# An antibody Fv against an acyl carrier protein, mutation by mutation

We start with an antibody Fv modelled against a helical face, and its neighbouring loops, of an acyl carrier protein from Bacteroidales.

Here is the target: MTKEEIIEKVNPLLAEEFEVEESDITPDAVIKDALELDSLSLVDLVAVIEHTFKVKIPAADLPTVKTFEDLYNYIESHQA

And here is the starting design: VH: QITLKESGPTLVKPTQTLTLTCTVSGFSRTFYTDHWIRQPPGKALEWLGVIDYEDDISYNAAFMSRLTITKDNSKNQVVLTMNNMDPVDTATYYCARGAGLRYFFAYWGQGTLVTVSS VL: DIQMTQSPSSLSASVGDRVTITCKASQDIGGYLAWYQQKPGKAPKLLIYDYTNRVTGVPDRFSGSGYGTDFTFTISSLQPEDIATYFCQQDDSSPLTFGQGTKLEIK

Computed backbone of the complex, before any changes:
Amino acid sequence: MTKEEIIEKVNPLLAEEFEVEESDITPDAVIKDALELDSLSLVDLVAVIEHTFKVKIPAADLPTVKTFEDLYNYIESHQA
Amino acid sequence: QITLKESGPTLVKPTQTLTLTCTVSGFSRTFYTDHWIRQPPGKALEWLGVIDYEDDISYNAAFMSRLTITKDNSKNQVVLTMNNMDPVDTATYYCARGAGLRYFFAYWGQGTLVTVSS
Amino acid sequence: DIQMTQSPSSLSASVGDRVTITCKASQDIGGYLAWYQQKPGKAPKLLIYDYTNRVTGVPDRFSGSGYGTDFTFTISSLQPEDIATYFCQQDDSSPLTFGQGTKLEIK
């Protein structure tokens, strides 16, 4: 998938899953703040990404994925 | 703010069938696992089985001949049916939801004590 | 089935004490271990998942360590509200299995 296709697929899912407006999901926004994540809802996010894109985000990589731009890049570079 | 609540009978006679309903309320996750777990008085918790968001079911082999787990998505309910109840099945029965697709339990119902006695 | 064996089965300690509870798995489960607190008449409360990750909102006096087959749960300074039964749970393999619990009391 291209980065544009990833964005079009993931943003509506995250908006629905975390009950936020899709307009709150911008490339420079901090994921944790925009989705109001805590420890358990971060586990939920990882499940969404793994199921949707077959991309795992191990704990060691989570610090590198801060903004939604980081997330899109991570998915693009780790897809099969 | 996911809330789970077990409902059903608190007293069952030996050989009867137990039916318990877990009602899930609050905001809905797309990817979830819902489990039945019981705790005999003074003993360790025992995992009975799971149904997930795709209606895939797994049972603990020790109980699977007597268990059925079903789901009614229109009512947000998960139902446990356990046949041929025996006094050793006396326990507090919980429904629980795993975190994400993991099988550790972030959300528990309050539990319901089911006593099996003549 | 993976057997989870806790030690001790009961423990009495004073407020302010460091409390240590161990959990041993009958086979290697990596880090797929959770710790729960259960007060009488209540459902279990998840404290720690993946052997060391504290749930948001759980006090930092609670911690987990270990790996593989040997795991430790620690309360660094016991508080009166920590009176409960504590138990571990593995989520490495089906069926999921729980330790028998450690009952913690205040002297």

Every structure and outcome we discuss comes from a computational prediction, not a measurement. Antibody residues carry H: for heavy chain or L: for light, target residues have no prefix, and numbering is sequential along each chain.

In CDR-H1, H:Arg29 forms a salt bridge with Asp44, hydrogen-bonds to the Glu17 backbone and leans on Phe18. H:Thr30 also bonds to Glu17, H:Phe27 touches Glu19, and H:Phe31 covers Val48 and His51. H:Tyr53 reaches His51 from CDR-H2, while CDR-H3 runs across Leu40, Asp44 and Ala47. Between them, L:Tyr49, L:Val55 and L:Thr56 meet Asp38, Ser39, Leu40 and Val43.

Each candidate is built on, and compared with, the best design so far, which we call the parent.

## H:A99K/H:R102F

Our first candidate, H:A99K/H:R102F, is predicted to bind more weakly, so we keep the parent. H:Ala99 only grazes Leu40, Val43 and Asp44, and H:Arg102 brushes Val43. The mutant cannot be placed reliably. Lysine may suit those hydrophobic neighbours poorly, but either mutation could be responsible.

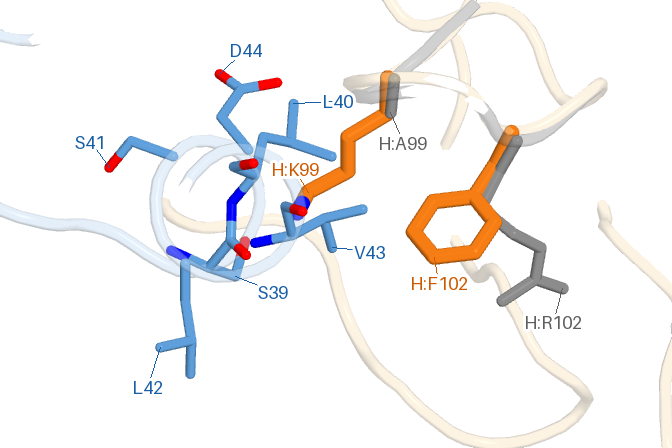
H:A99K/H:R102F is overlaid on the parent's pose near Leu40, Val43 and Asp44, with old side chains gray, new ones orange and target residues blue. In every panel, a dashed line is a polar contact in that particular model; the discussion ignores those that don't recur across predictions.

## H:S28K/H:F31S

The calculation disfavors H:S28K/H:F31S. H:Ser28 has no lasting contact, whereas H:Phe31 rests against Val48 and His51. We have no dependable structure for this candidate, but a small, polar serine would plausibly fail to cover what the ring covers.

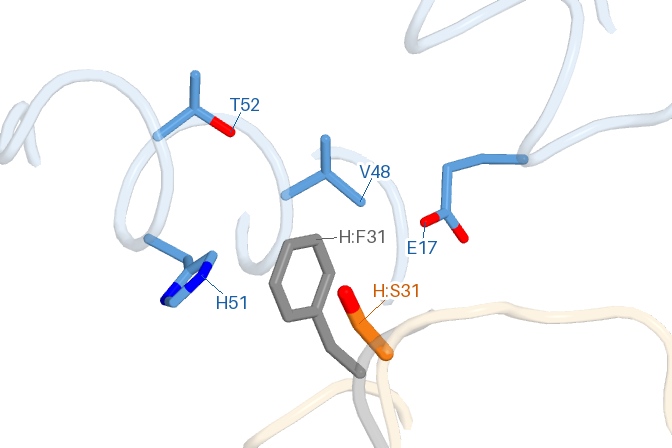
H:F31S is shown with Glu17, Val48, His51 and Thr52.

## H:Y32N/L:Y32E

With H:Y32N/L:Y32E, the Fv is predicted to bind better, and this becomes our parent. Neither tyrosine, in CDR-H1 or CDR-L1, holds a persistent contact with the target, and neither replacement does. The contacts leave this gain unexplained.

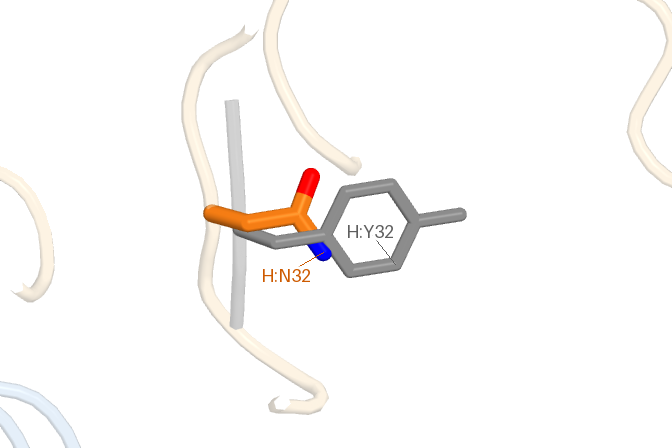
H:Y32N is shown with no target residue near enough to draw.

## H:F27K/H:G100R

Next comes H:F27K/H:G100R, which is far less likely to bind, by the model. In the parent, H:Phe27 lies against Glu17 and Glu19, and the H:Gly100 backbone hydrogen-bonds to Asp44. Where the new side chains sit is uncertain. Notice that both add positive charge near acidic residues, so opposite charge alone appears insufficient.

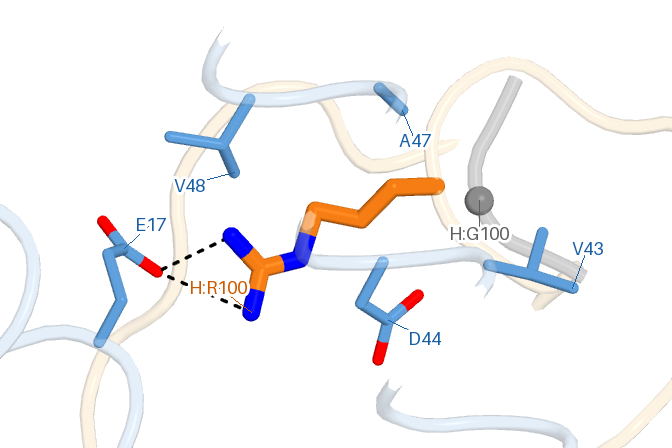
H:G100R appears with Glu17, Val43, Asp44, Ala47 and Val48.

## H:A99V/L:S94L

H:A99V/L:S94L is predicted to bind more tightly, and we carry both mutations forward. In this parent H:Ala99 contacts Val43; valine reaches Leu40 as well, although H:Ala106 gives up its own Leu40 contact. Neither L:Ser94 nor L:Leu94 engages the target. Fuller coverage of the hydrophobic patch is a reasonable explanation, though valine is never tested alone.

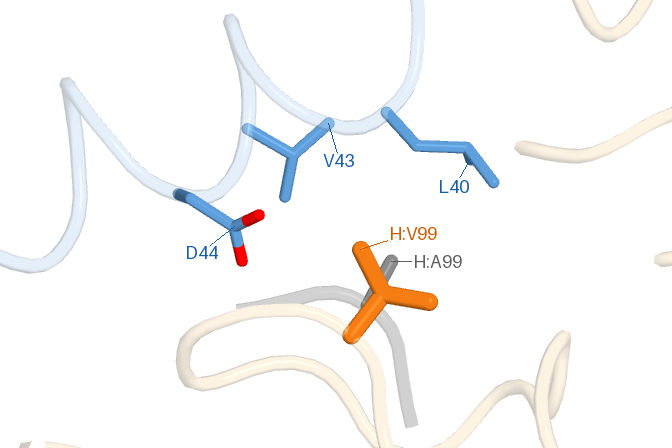
H:A99V is shown beside Leu40, Val43 and Asp44.

## H:R29K/L:R54N

The pair H:R29K/L:R54N is predicted to be deleterious. Lysine keeps the hydrogen bond to the Glu17 backbone and still touches Asp44, but loses the salt bridge and the packing against Glu17 and Phe18. L:Asn54, like L:Arg54, only skims Ser39. This suggests that arginine's reach and flat guanidinium group matter beyond its charge.

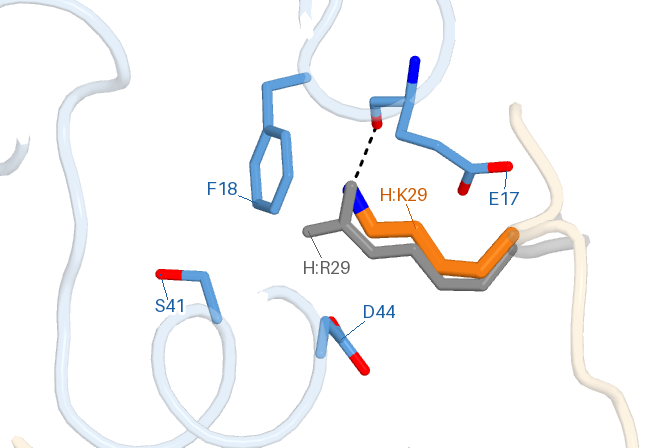
H:R29K is drawn with Glu17, Phe18, Ser41 and Asp44.

## H:G100K/L:T56S

For H:G100K/L:T56S, the prediction is much weaker binding. The parent bonds to Asp44 through the H:Gly100 backbone, while L:Thr56 touches Asp38 and hydrogen-bonds with Ser39. The candidate settles into no trustworthy arrangement. As with arginine earlier, a long side chain may not fit where glycine sits, but both cases include another mutation.

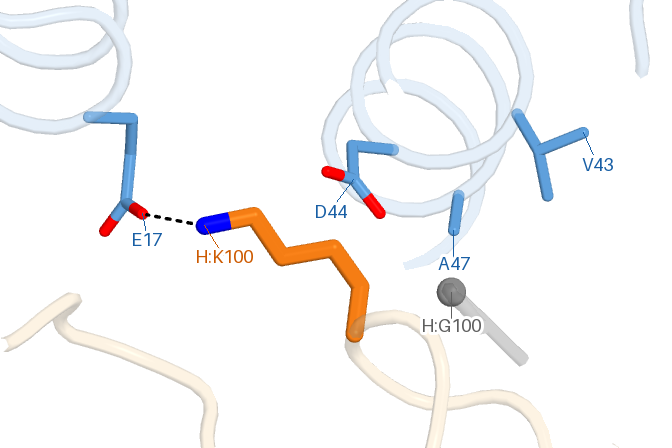
H:G100K is shown with Glu17, Val43, Asp44 and Ala47.

## H:L101G/L:D92Y

Now take H:L101G/L:D92Y, which is favored by the calculation and becomes the parent. Glycine gives up the leucine's contact with Ala47, but H:Phe31 now reaches that alanine, and H:Ala106 returns to Leu40. Neither L:Asp92 nor L:Tyr92, in CDR-L3, makes a stable contact. Perhaps trimming CDR-H3 lets its neighbours settle closer, although we cannot separate the two mutations.

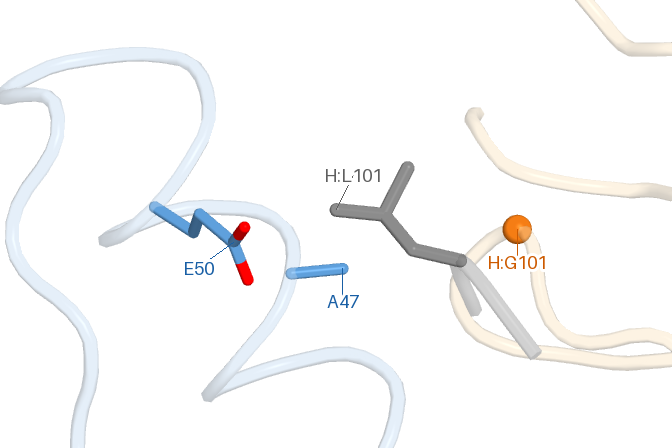
H:L101G appears with Ala47 and Glu50.

## H:F104Q/L:V55T

H:F104Q/L:V55T is predicted to bind far worse. H:Phe104 normally sits on Val43 and L:Val55 on Leu40, and the model cannot position the mutant with any certainty. Both mutations put polar groups where nonpolar ones meet the target, which probably suits this greasy patch badly.

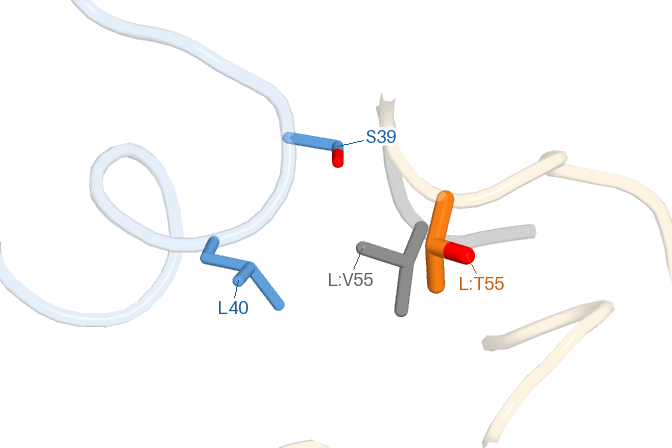
L:V55T is shown next to Ser39 and Leu40.

## H:F31I/H:A106I

The calculation strongly disfavors H:F31I/H:A106I. In the parent, H:Phe31 spans Ala47, Val48 and His51, and H:Ala106 touches Leu40. The new contacts cannot be read reliably. Both positions stay hydrophobic, so we might suspect shape: a flat ring is lost at one and branched bulk added at the other.

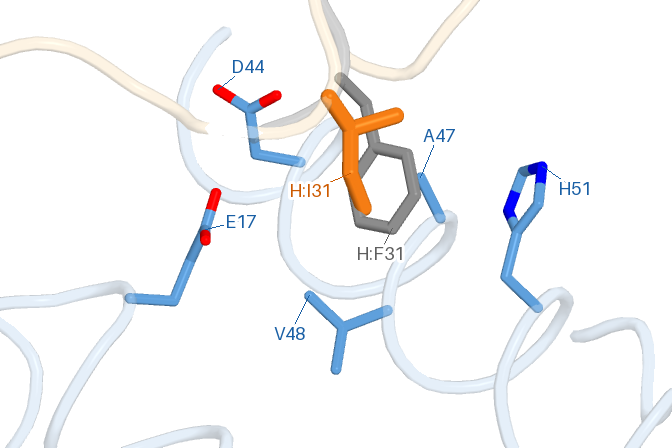
H:F31I is overlaid on the parent's pose near Ala47, Val48 and His51.

## H:T30Y/H:Y53S

By the model, H:T30Y/H:Y53S is much less likely to bind. H:Tyr30 keeps the backbone bond to Glu17 but trades threonine's side-chain hydrogen bond for packing. H:Ser53 loses both the hydrogen bond and the ring contact with His51, presumably for lack of reach. H:Arg29 also lets go of Phe18 and the Glu17 backbone, so the disturbance extends beyond the mutated residues.

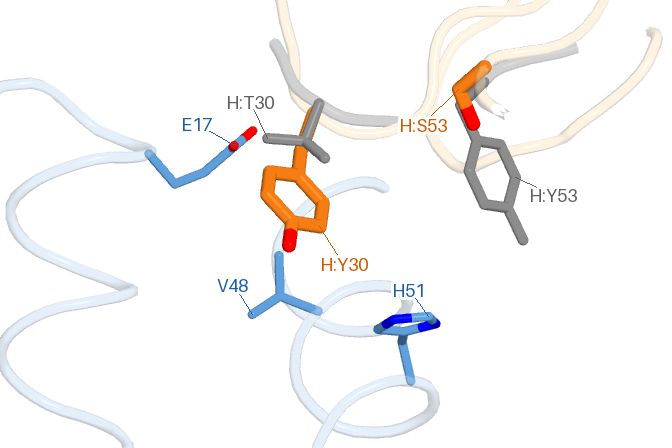
H:T30Y/H:Y53S is drawn with Glu17, Val48 and His51.

## H:A106M/L:T56N

Turning to H:A106M/L:T56N, we find it predicted to bind far more weakly. Methionine contacts Leu40, as alanine does. L:Asn56 retains Asp38 and its backbone bond to Ser39, but lacks the bonds made by threonine's hydroxyl. Elsewhere, H:Val99 leaves Val43, L:Val55 leaves Leu40, and H:Arg29 loses its Glu17 hydrogen bond. Crowding around Leu40 and the missing hydroxyl could both contribute.

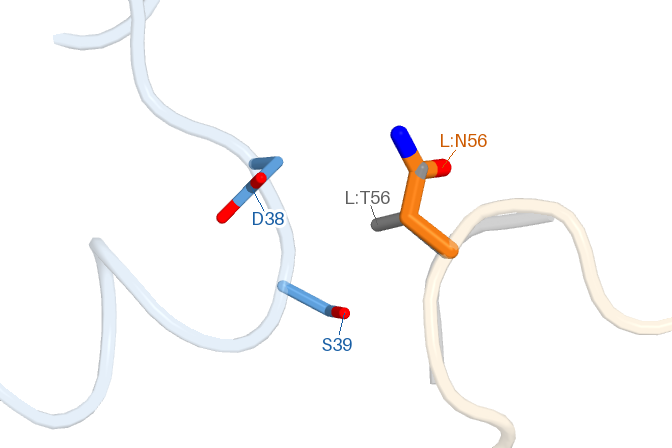
L:T56N is shown beside Asp38 and Ser39.

## H:N32D/H:G101L

H:N32D/H:G101L is predicted to be strongly deleterious. Neither H:Asn32 nor H:Asp32 engages the target consistently. The restored leucine regains Ala47, yet H:Arg29 loses Glu17 and Phe18. Earlier parents hold those contacts with leucine present, so the new negative charge may unsettle CDR-H1, though leucine may also carry a cost.

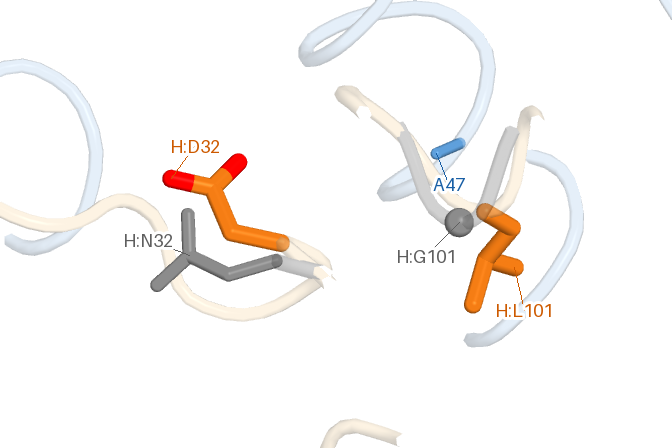
H:N32D/H:G101L appears with Ala47.

## H:F31W/L:T56R

With H:F31W/L:T56R, predicted binding is much worse. Tryptophan keeps Ala47 and His51 but misses Val48, despite its larger ring. L:Arg56 preserves the Asp38 contact and the backbone bond to Ser39, without threonine's side-chain bonds. H:Arg29 also loses its Glu17 hydrogen bond, and H:Val99 slips off Leu40. The added bulk may shift the fit across the interface.

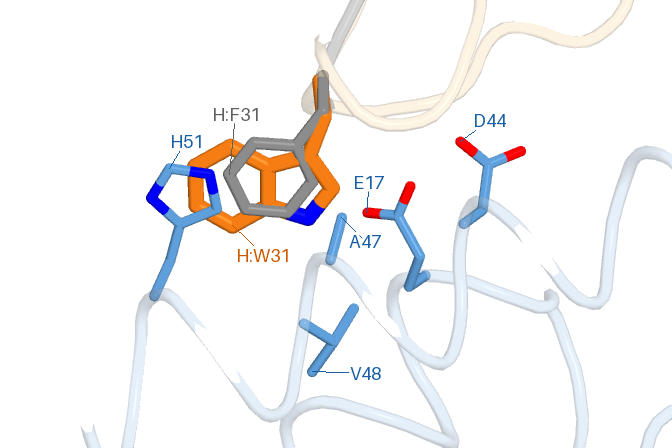
H:F31W is shown with Ala47, Val48 and His51.

## H:T30K/H:F31V

H:T30K/H:F31V is heavily disfavored by the calculation. Lysine lies against Glu17 and keeps the backbone bond, but neither replaces threonine's hydroxyl bond nor forms a salt bridge. H:Val31 still touches Ala47, Val48 and His51, while H:Val99 loses Val43. The cost may lie in the missing hydroxyl, or in valine covering the same residues less fully.

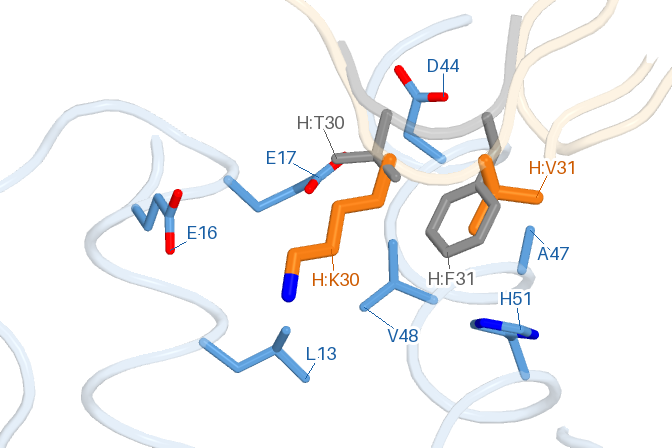
H:T30K/H:F31V is drawn with Glu17, Ala47, Val48 and His51.

## H:R29L/L:T56A

The candidate H:R29L/L:T56A is predicted to bind much more weakly. Leucine merely rests on Asp44, with no salt bridge and no hold on Glu17 or Phe18. Alanine keeps Asp38 and the backbone bond to Ser39, but has no hydroxyl to offer, and H:Val99 loses Leu40. Stripping polar interactions from both sites is the likely cause.

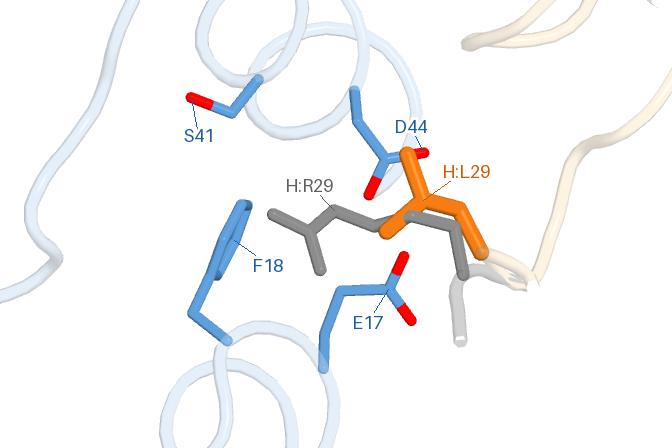
H:R29L appears with Glu17, Phe18, Ser41 and Asp44.

## H:T30K/H:F31S

The model makes H:T30K/H:F31S far less likely to bind. Here lysine scarcely reaches Glu17, losing the hydrogen bonds of threonine, and H:Arg29 no longer packs against that glutamate. Serine finds a hydrogen bond to Asp44 but abandons Ala47, Val48 and His51. The new bond apparently cannot repay those losses.

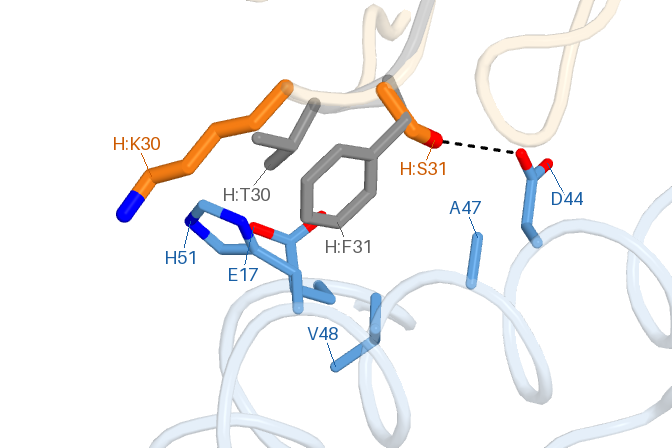
H:T30K/H:F31S is shown with Glu17, Asp44, Ala47, Val48 and His51.

## H:Y32N/H:A99V/H:L101G/L:Y32E/L:D92Y/L:S94L

Our best design overall is the parent established by H:L101G/L:D92Y, which also carries H:Y32N/L:Y32E and H:A99V/L:S94L. It is predicted to bind far better than the starting Fv, and its interface is modelled with confidence.

Here is its sequence: VH: QITLKESGPTLVKPTQTLTLTCTVSGFSRTFNTDHWIRQPPGKALEWLGVIDYEDDISYNAAFMSRLTITKDNSKNQVVLTMNNMDPVDTATYYCARGVGGRYFFAYWGQGTLVTVSS VL: DIQMTQSPSSLSASVGDRVTITCKASQDIGGELAWYQQKPGKAPKLLIYDYTNRVTGVPDRFSGSGYGTDFTFTISSLQPEDIATYFCQQDYSLPLTFGQGTKLEIK

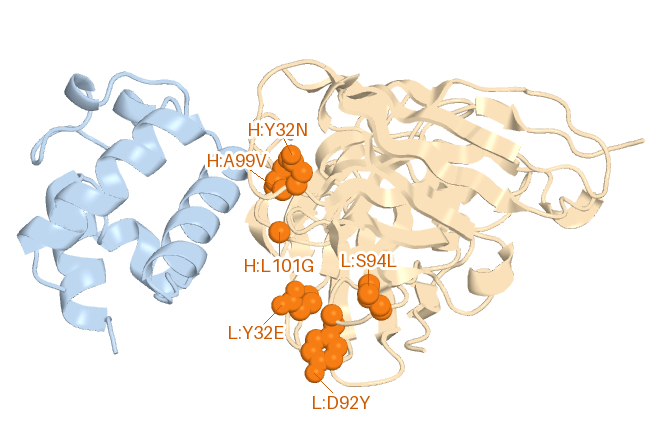
The whole final complex shows the target in pale blue and the binder in pale orange, with side chains that differ from the start as orange spheres.

So what does this target want? Because the mutations come in pairs, each preference is an inference. Around acidic Glu17 and Asp44, the predictions favor precisely placed polar groups: the guanidinium of H:Arg29, the hydroxyl of H:Thr30 and the bare backbone of H:Gly100. At Ser39, they favor the hydrogen bonds of L:Thr56.

Over Leu40 and Val43, they favor a close hydrophobic fit from H:Val99, H:Phe104, a small H:Ala106 and L:Val55, alongside L:Tyr49, which is never varied. Around Ala47, Val48 and His51, they favor the ring of H:Phe31, with H:Tyr53 bonding to the histidine and H:Gly101 perhaps leaving room. The other retained mutations have no evident contact role.

The predictions argue against adding lysine or arginine simply because the target is acidic, making the hydrophobic contacts polar, or enlarging H:Gly100 or H:Ala106. They favor modest adjustments to packing that leave the hydrogen bonds to Glu17, Ser39 and Asp44 intact.